# Designing a minibinder for TusB

How can a small protein cover oily side chains while also satisfying the charges and backbone groups around them? That is the problem posed by this site on the sulfurtransferase complex subunit TusB, from unclassified Nitrospirota.

Target sequence: MRKVLYILSKGPAPLSDVLLPKEASPGKDISFLLIQDAVSLEQVPGAQTYALVDDVRARNVRTRFPTVSYRDMLRMIFDADAVIAL

Starting minibinder, 93 residues: SPSDRPGKLPARMVNLDPKTVFDLLKFEDGTAELWLFVVEDEEELEKLAADAENPDPDKPYEPPSGEGVKVAELPPGEVSEHPGEIEFIVINQ

Here is the predicted structure of the unmutated complex.
Amino acid sequence: MRKVLYILSKGPAPLSDVLLPKEASPGKDISFLLIQDAVSLEQVPGAQTYALVDDVRARNVRTRFPTVSYRDMLRMIFDADAVIAL
Amino acid sequence: SPSDRPGKLPARMVNLDPKTVFDLLKFEDGTAELWLFVVEDEEELEKLAADAENPDPDKPYEPPSGEGVKVAELPPGEVSEHPGEIEFIVINQ
């Protein structure tokens, strides 16, 4: 199982669908981490999405996603087989 | 300063807006650190992004200029020996 982590840093702005994963990605375990302005996103493809708590608090926004610390972010990056920053 | 001891830079994430850099560091004792820098100089940011696309594994670590904060660390044994591959894709160009 290949673990892929997408780190999204931009808020509601046009995103290219070419850069985002398709739902049917056999053999891949895909997760999203929302940082900076992306913590305000409400719609993200995939079931494993997390928001960086520091950025949620700094922007005083509500998120429906579970939150993670910078320490969790560091662990997620090292646990992944590939990290794609958008 | 993350330049005070020998370490490797497995990954660097450069954001052009906001102008920030995340440095992922791994040290010989197995400690991993995550640093966040605010880098106002666009010419520096562009060079850091270009260098990250063609890293020199023999080059000693040089932090970005500007203020840096260590936002996280993990002790030895909590991370893999082989950090994941980071693909640098900038949407705000």

All structures and changes in binding described here come from computation, not experiment. Each step makes replacements in the binder and compares the result with the running best, initially the starting design.

## Step 1

Problem: What do Glu73→Gln and Ser80→Phe do?

Solution: The variant ranks far lower and is dropped. Binder Glu73 only grazes target Arg71 and Leu74, and binder Ser80 grazes target Phe78. The variant cannot be placed reliably, and these faint contacts do not explain the loss.

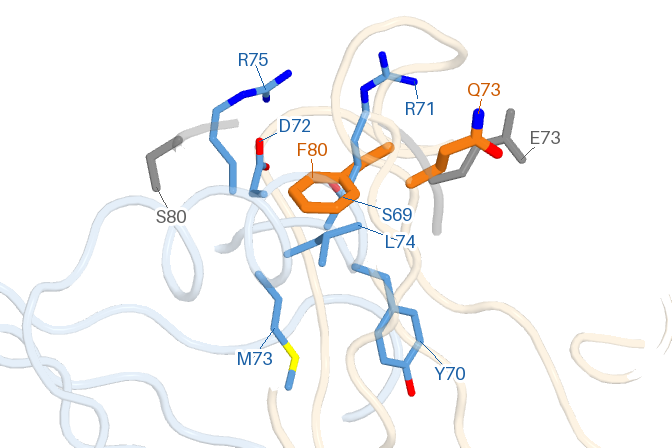
Ser80→Phe and Glu73→Gln overlaid on the earlier pose, with old side chains gray, new ones orange, and target residues, including Arg71 and Leu74, blue. In every panel, a dashed line is a polar contact in that particular model; a bond that most other predictions lack is treated as absent in the text.

## Step 2

Problem: How do Leu24→Glu and Leu34→Lys, on the second and third strands, fare?

Solution: Predicted affinity falls sharply. The original leucines lie against target Met73, Leu74 and Phe78. No dependable binding arrangement emerges, plausibly because charged groups must shed water to cover this nonpolar helix face.

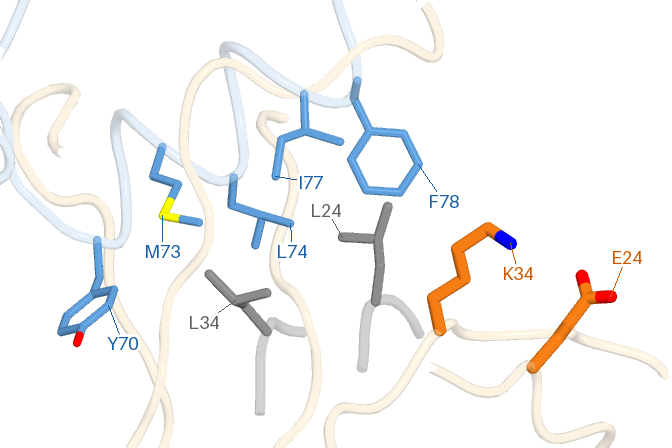
Leu24→Glu and Leu34→Lys on the earlier pose, with target Met73, Leu74 and Phe78.

## Step 3

Problem: What follows from Phe22→Arg, Lys26→Gln and Leu34→Glu?

Solution: The design is predicted to bind far worse. Originally, binder Phe22 covers target Ile35 and Tyr70, binder Leu34 meets target Met73 and Leu74, and binder Lys26 skims target Phe78. The new placement is uncertain, but charging hydrophobic positions is again a likely cause.

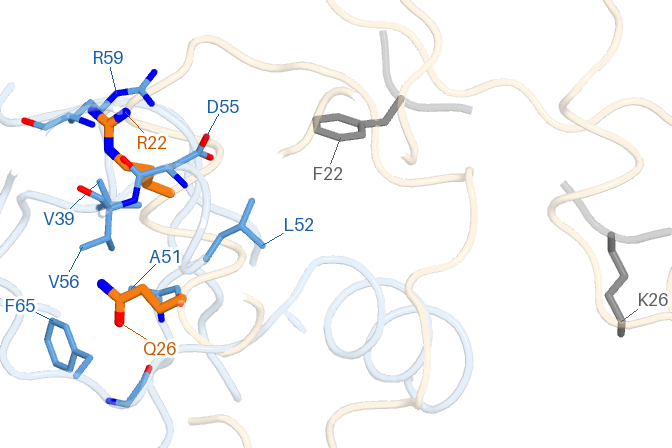
Phe22→Arg and Lys26→Gln on the earlier pose, with target Leu52, Asp55 and Arg59.

## Step 4

Problem: What happens with the aromatic replacements Asn15→Tyr and Asp17→Trp?

Solution: They are predicted to destabilize the complex greatly. Binder Asn15 hydrogen-bonds to target Gln36, while the binder's loop residue Asp17 brushes target Lys10. Large rings may crowd this polar corner, though no reliable structure confirms it.

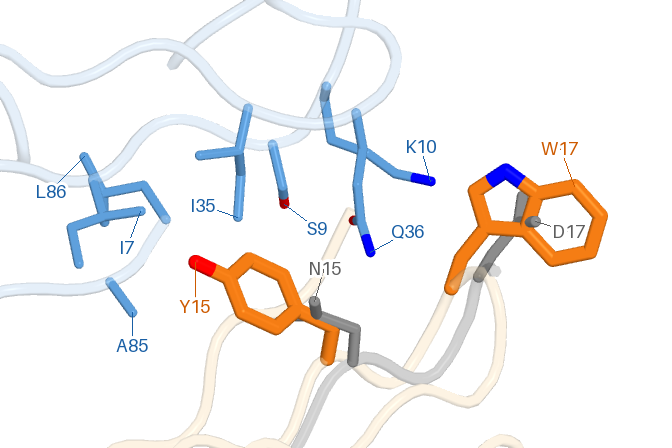
Asn15→Tyr and Asp17→Trp on the earlier pose, with target Lys10 and Gln36.

## Step 5

Problem: Where do Phe22→Glu, Lys26→Met and Ala72→Ile leave the design?

Solution: It ranks far lower, with no trustworthy placement. Glutamate removes the ring that covers target Ile35 and Tyr70, and isoleucine may overfill the space where binder Ala72 meets target Tyr70, Arg71 and Leu74. Binder Lys26 has little contact to lose, but the effects cannot be separated.

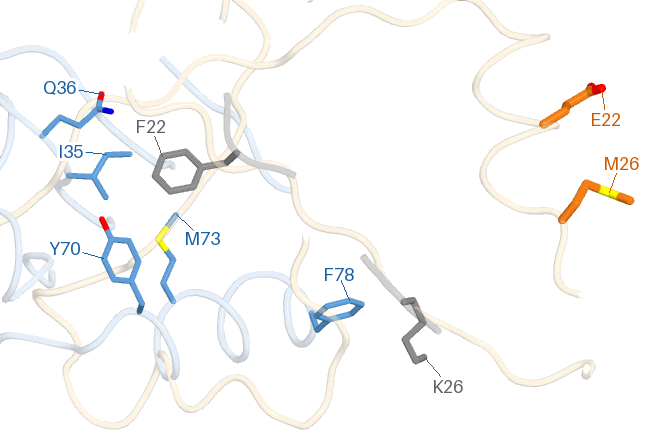
Phe22→Glu and Lys26→Met on the earlier pose, with target Ile35, Tyr70 and Phe78.

## Step 6

Problem: What comes of Ser80→Asn and Phe88→Ala?

Solution: Predicted affinity hardly moves, so the starting design stays. Binder Asn80 and Gly84 gain hydrogen bonds to the target backbone at Phe78 and Ala80, respectively, perhaps merely replacing bonds to water. Binder position 88 makes only slight contact before and after.

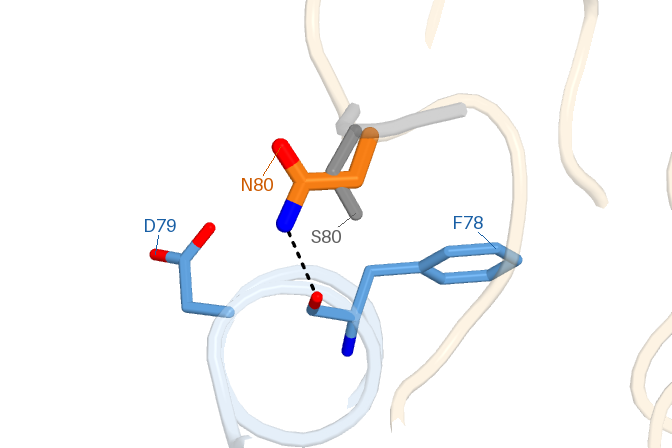
Ser80→Asn with target Phe78 and Asp79.

## Step 7

Problem: How do Ala72→Ser, Glu73→Pro and Glu87→Asp affect the complex?

Solution: The modelled interface deteriorates severely, leaving the binder's position unresolved. Binder Ala72 originally nestles against the target helix, binder Glu73 grazes it, and binder Glu87 pairs its backbone with target Val83. Proline and aspartate both suit strands poorly and may distort these edges.

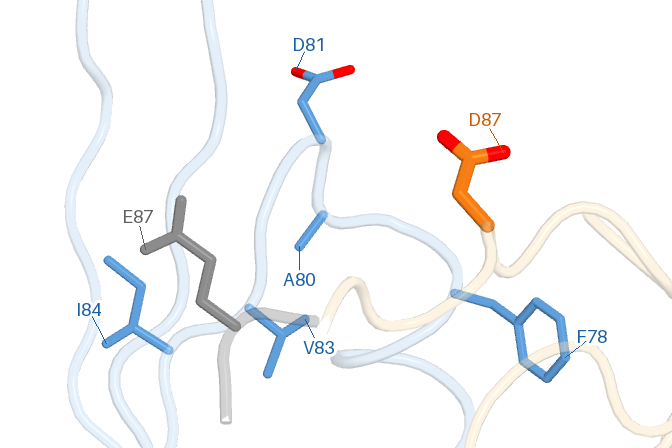
Glu87→Asp on the earlier pose, with target Asp81, Val83 and Ile84.

## Step 8

Problem: What is the effect of Met13→Ile, Pro75→Glu and Ile91→Lys?

Solution: Predicted affinity falls steeply. Binder position 13 loosens its hold on target Ile7 and Ala85, position 91 loses target Leu86, and Glu75 finds no lasting partner. Lost nonpolar contact with the target's strands probably outweighs a new hydrogen bond from binder Asn15 to target Ser9.

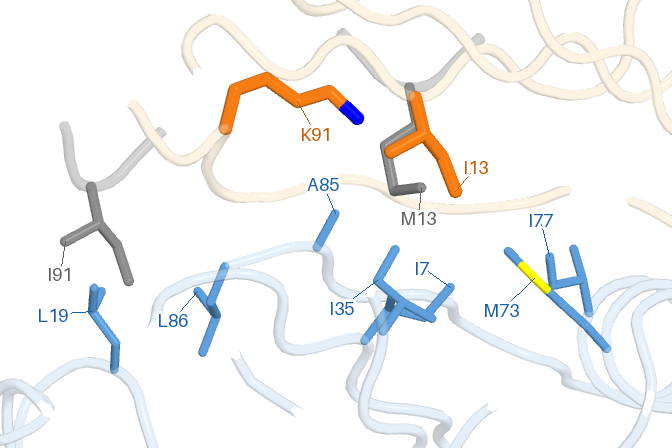
Met13→Ile and Ile91→Lys with target Ile7, Ala85 and Leu86.

## Step 9

Problem: What do Leu24→Ala and Ser80→Pro do?

Solution: The design is predicted to bind better and becomes the running best. Binder Ala24 touches target Ile77 and Phe78, whereas leucine meets target Leu74 and Phe78. In the binder's loop, Pro80 rests against target Arg75, Phe78 and Asp79, where serine makes little contact.

Elsewhere, binder Asn15, Ala32 and Leu34 gain contacts with target Ser9, Leu74 and Tyr70, respectively. A smaller side chain may let the strands settle more snugly on the helix, though neither replacement is tested alone.

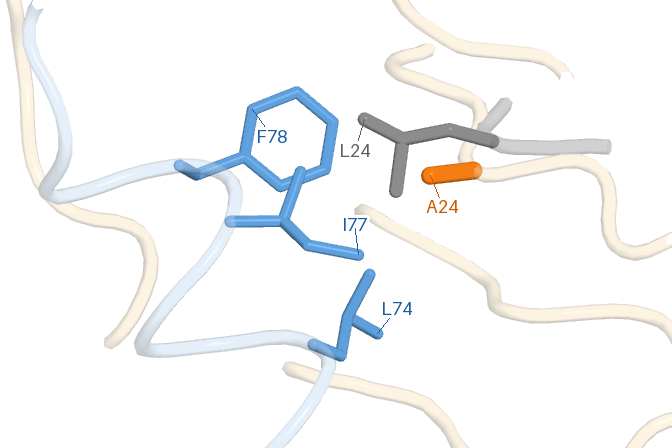
Leu24→Ala with target Leu74, Ile77 and Phe78.

## Step 10

Problem: How do Ala11→Arg, Pro80→Ser and Phe88→Met fare?

Solution: The variant ranks level with the running best and is not kept. Binder Arg11 hydrogen-bonds to the target backbone at Ile77, Ala80 and Asp81, which alanine's side chain cannot do. However, binder positions 80 and 88 lose packing, and binder His82 and Glu87 lose bonds to that same backbone. Gains and losses appear to cancel.

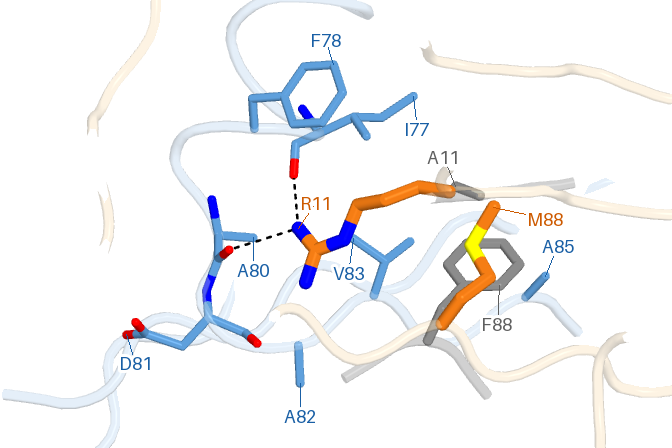
Ala11→Arg and Phe88→Met with target Ile77, Ala80, Asp81 and Val83.

## Step 11

Problem: What follows from Ala11→Val, His82→Gln and Gln93→Asp?

Solution: Predicted binding is about the same, and the running best stands. Binder Val11 fits more closely against target Ile77, while binder position 82 trades hydrogen bonds with target Ala80 and Asp81 for contact with target Phe78. Binder position 93 keeps its backbone bond to target Lys10.

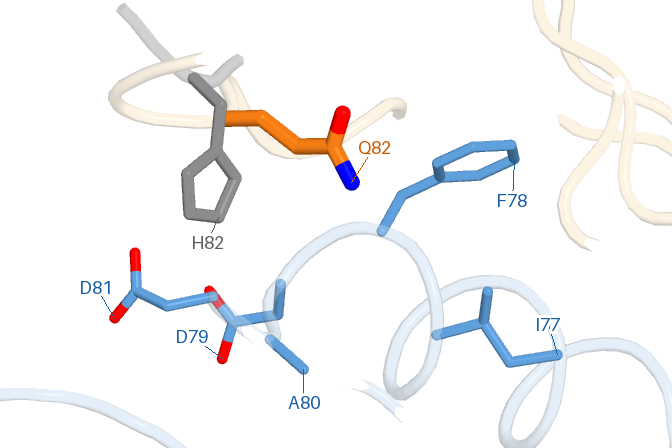
His82→Gln with target Phe78, Ala80 and Asp81.

## Step 12

Problem: What happens with Asn15→Ser and Ala32→Ile?

Solution: The design is predicted to bind worse. Serine loses asparagine's hydrogen bonds to target Ser9 and Gln36. Isoleucine touches target Leu74 and Phe78 just as alanine does, but its bulk may hold the surfaces apart, since binder Leu34 and Pro80 both lose contacts with the helix.

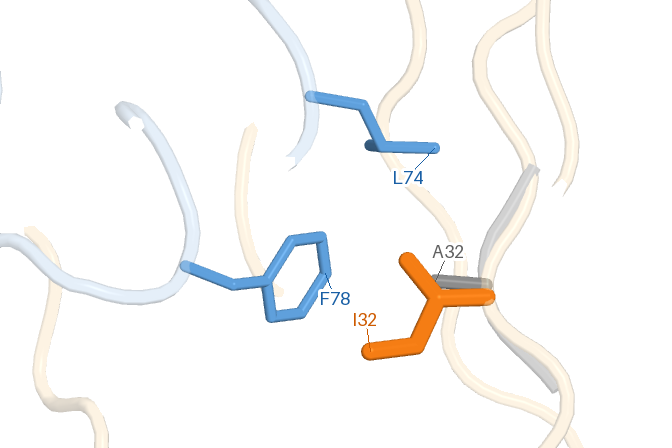
Ala32→Ile with target Leu74 and Phe78.

## Step 13

Problem: What comes of Glu33→Ile and Ile86→Met?

Solution: The ranking is essentially unchanged, and neither is kept. Binder position 33 only skims target Leu74 either way. Binder Met86 extends contact from target Phe78 to Ile77 and Val83, a gain possibly offset as binder Leu34 leaves target Tyr70.

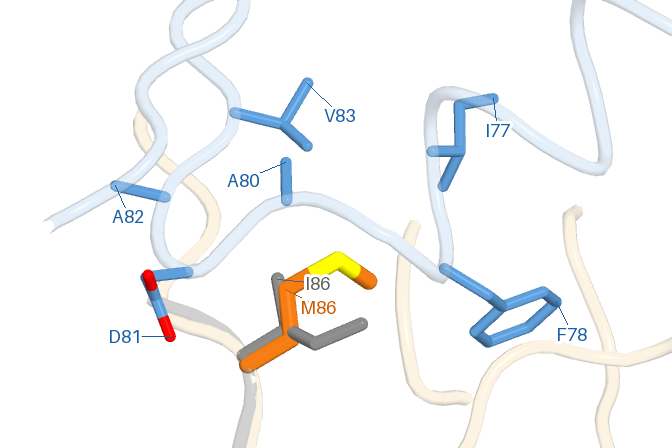
Ile86→Met with target Ile77, Phe78 and Val83.

## Step 14

Problem: How do Leu34→Val and Leu36→Val, both on the third strand, affect the complex?

Solution: The modelled interface deteriorates greatly. Binder Leu34 spans target Tyr70, Met73 and Leu74, but valine reaches only the last. Binder position 36 loses its light touch on target Tyr70, and binder Asn15 and Ala72 lose contacts too. Being hydrophobic seems insufficient here without the reach of a longer side chain.

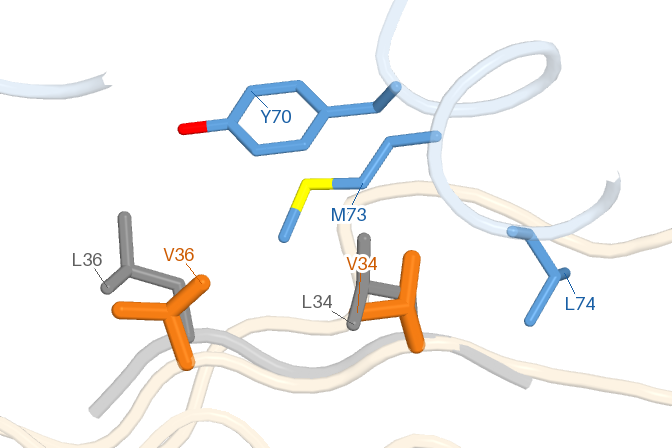
Leu34→Val and Leu36→Val with target Tyr70, Met73 and Leu74.

## Step 15

Problem: Where do Pro10→Leu, Pro18→Glu and Ile86→Gln leave the design?

Solution: Predicted affinity rises, and all three join the running best. Where isoleucine simply leans on target Phe78, binder Gln86 hydrogen-bonds to the target backbone at Ile77, Phe78 and Ala80. An amide plausibly suits this helix end, where carbonyl groups often lack partners.

Binder Glu18 keeps contact with target Gln36 and adds a salt bridge to target Arg59, although it approaches the target's like-charged Asp37. Binder Asp17 gains a salt bridge to target Lys10, while binder Leu10 meets target Phe78 as proline does. No single replacement can take the credit.

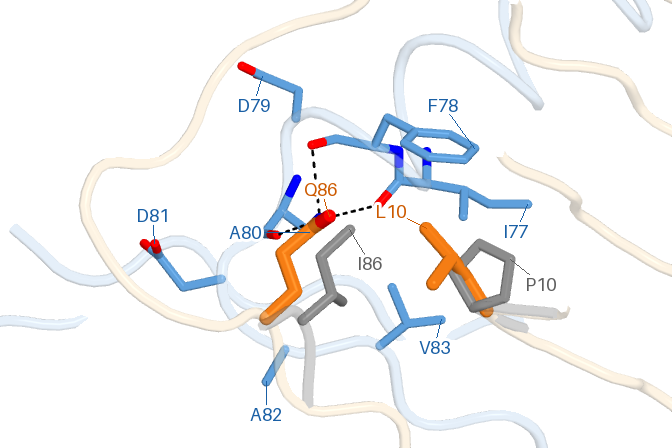
Ile86→Gln and Pro10→Leu with target Ile77, Phe78 and Ala80.

## Step 16

Problem: What do the loop replacements Pro75→Leu and His82→Asn do?

Solution: The variant ranks about equally and is set aside. Binder Leu75 has no steady partner, and proline there hardly has one. Binder position 82 shifts its hydrogen bonding from target Ala80 and Asp81 to Asp79 and Ala80. Binder Glu78 loses its salt bridge to target Arg75 without evident cost.

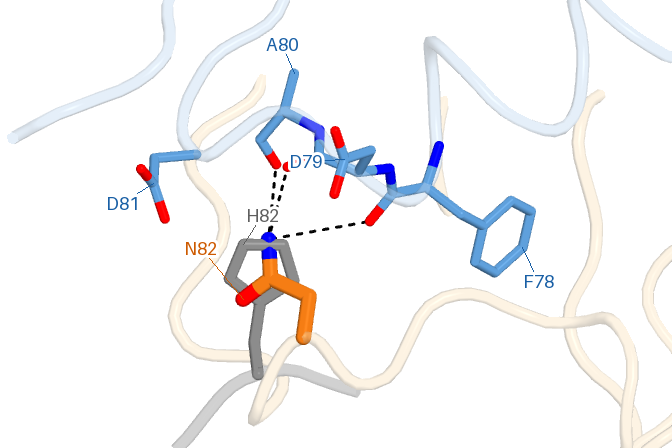
His82→Asn with target Asp79, Ala80 and Asp81.

## Step 17

Problem: What is the effect of Glu18→Arg, Phe22→Tyr and Pro75→Asn?

Solution: Predicted affinity holds steady, so the running best stays. Binder Arg18 pairs with target Asp37 but approaches target Arg59, mirroring glutamate's compromise, which may explain why either charge is tolerated. Binder Tyr22 still covers target Ile35 and Tyr70, hydrogen-bonding to the latter while losing target Met73. Binder Asn75 makes no lasting contact.

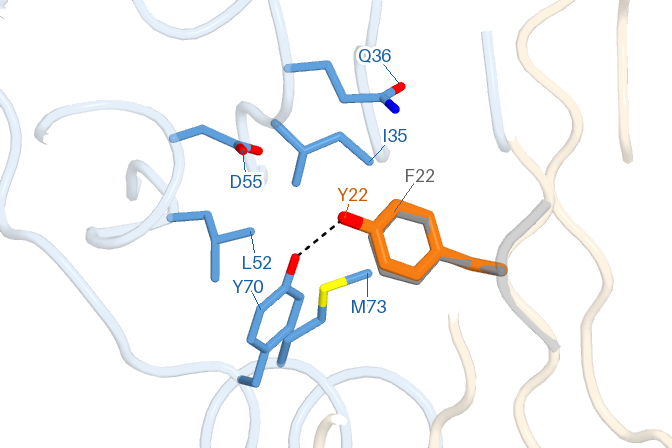
Phe22→Tyr with target Ile35, Tyr70 and Met73.

## Step 18

Problem: How do His82→Lys and Ile89→Thr fare?

Solution: The design is predicted to bind about as well and is not adopted. Lysine exchanges histidine's hydrogen bonds for a salt bridge to target Asp81. Binder position 89 loses backbone pairing with target Val83 and Ala85 and touches target Leu86 instead. The contacts do not clearly explain why this costs so little.

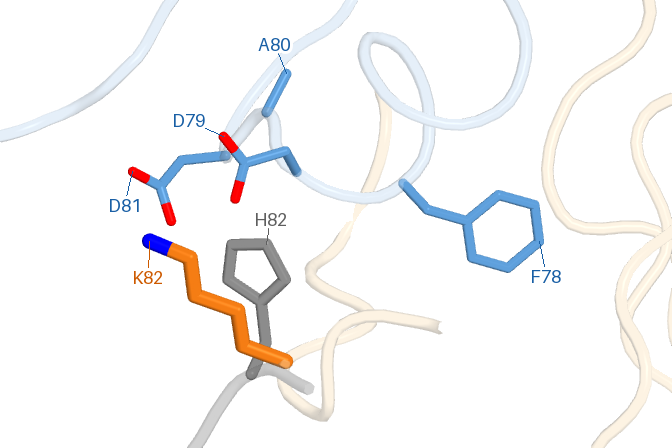
His82→Lys with target Ala80 and Asp81.

## Step 19

Problem: What follows from Ala32→Trp, Leu34→Met and Gln86→Arg?

Solution: The variant ranks lower and is dropped. Binder Trp32 and Met34 reach no new partners, while binder Arg86 keeps the bond to target Phe78 but loses those to target Ile77 and Ala80. Binder Phe22, Lys26 and Ala72 also lose contacts, suggesting that added bulk disturbs the fit.

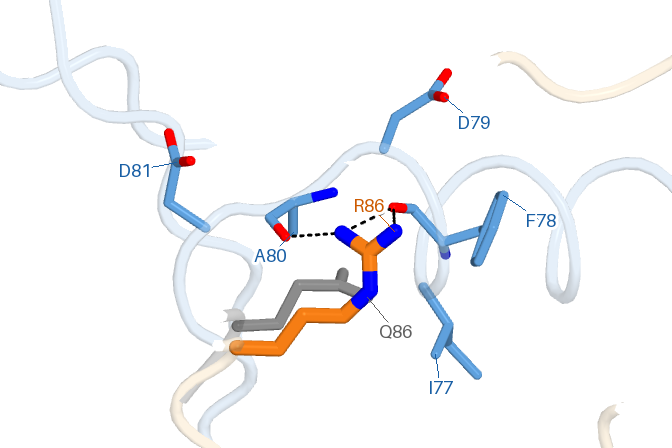
Gln86→Arg with target Ile77, Phe78 and Ala80.

## The resulting design

The overall best comes from step 15 and ranks far higher than the start. It carries Pro10→Leu, Pro18→Glu, Leu24→Ala, Ser80→Pro and Ile86→Gln.

Final sequence: SPSDRPGKLLARMVNLDEKTVFDALKFEDGTAELWLFVVEDEEELEKLAADAENPDPDKPYEPPSGEGVKVAELPPGEVPEHPGEQEFIVINQ

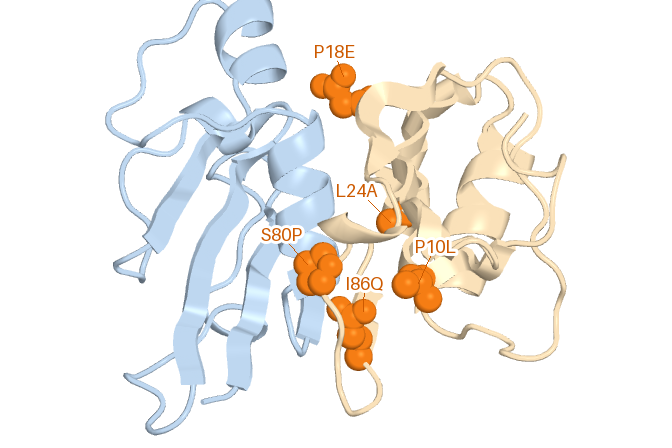
The whole final complex, with the target pale blue, the binder pale orange and side chains that differ from the start as orange spheres.

## What this target wants from a binder

The predictions favor a closely fitting nonpolar face over the target helix from Tyr70 to Phe78. On the binder, that means an aromatic ring at 22, leucine at 34 and small alanines at 24, 32 and 72. Binder Met13 and Ile91 extend the nonpolar contact to the target's strands, while the backbone of binder residues 87 to 91 pairs with target Asp81 to Ala85.

Around this core, the favored binder has Asn15 bonding to target Gln36, Pro80 against the helix end and Gln86 bonding to the backbone there. Binder positions 11, 18 and 82 accept varied side chains, and extra contacts alone do not guarantee higher predicted affinity.

Although the replacements come in groups, the predictions argue against charges at binder positions 22, 24, 34 and 91, added bulk at 32 and 72, shortening the leucines at 34 and 36, large rings at 15 and 17, and poor strand formers at 73 and 87.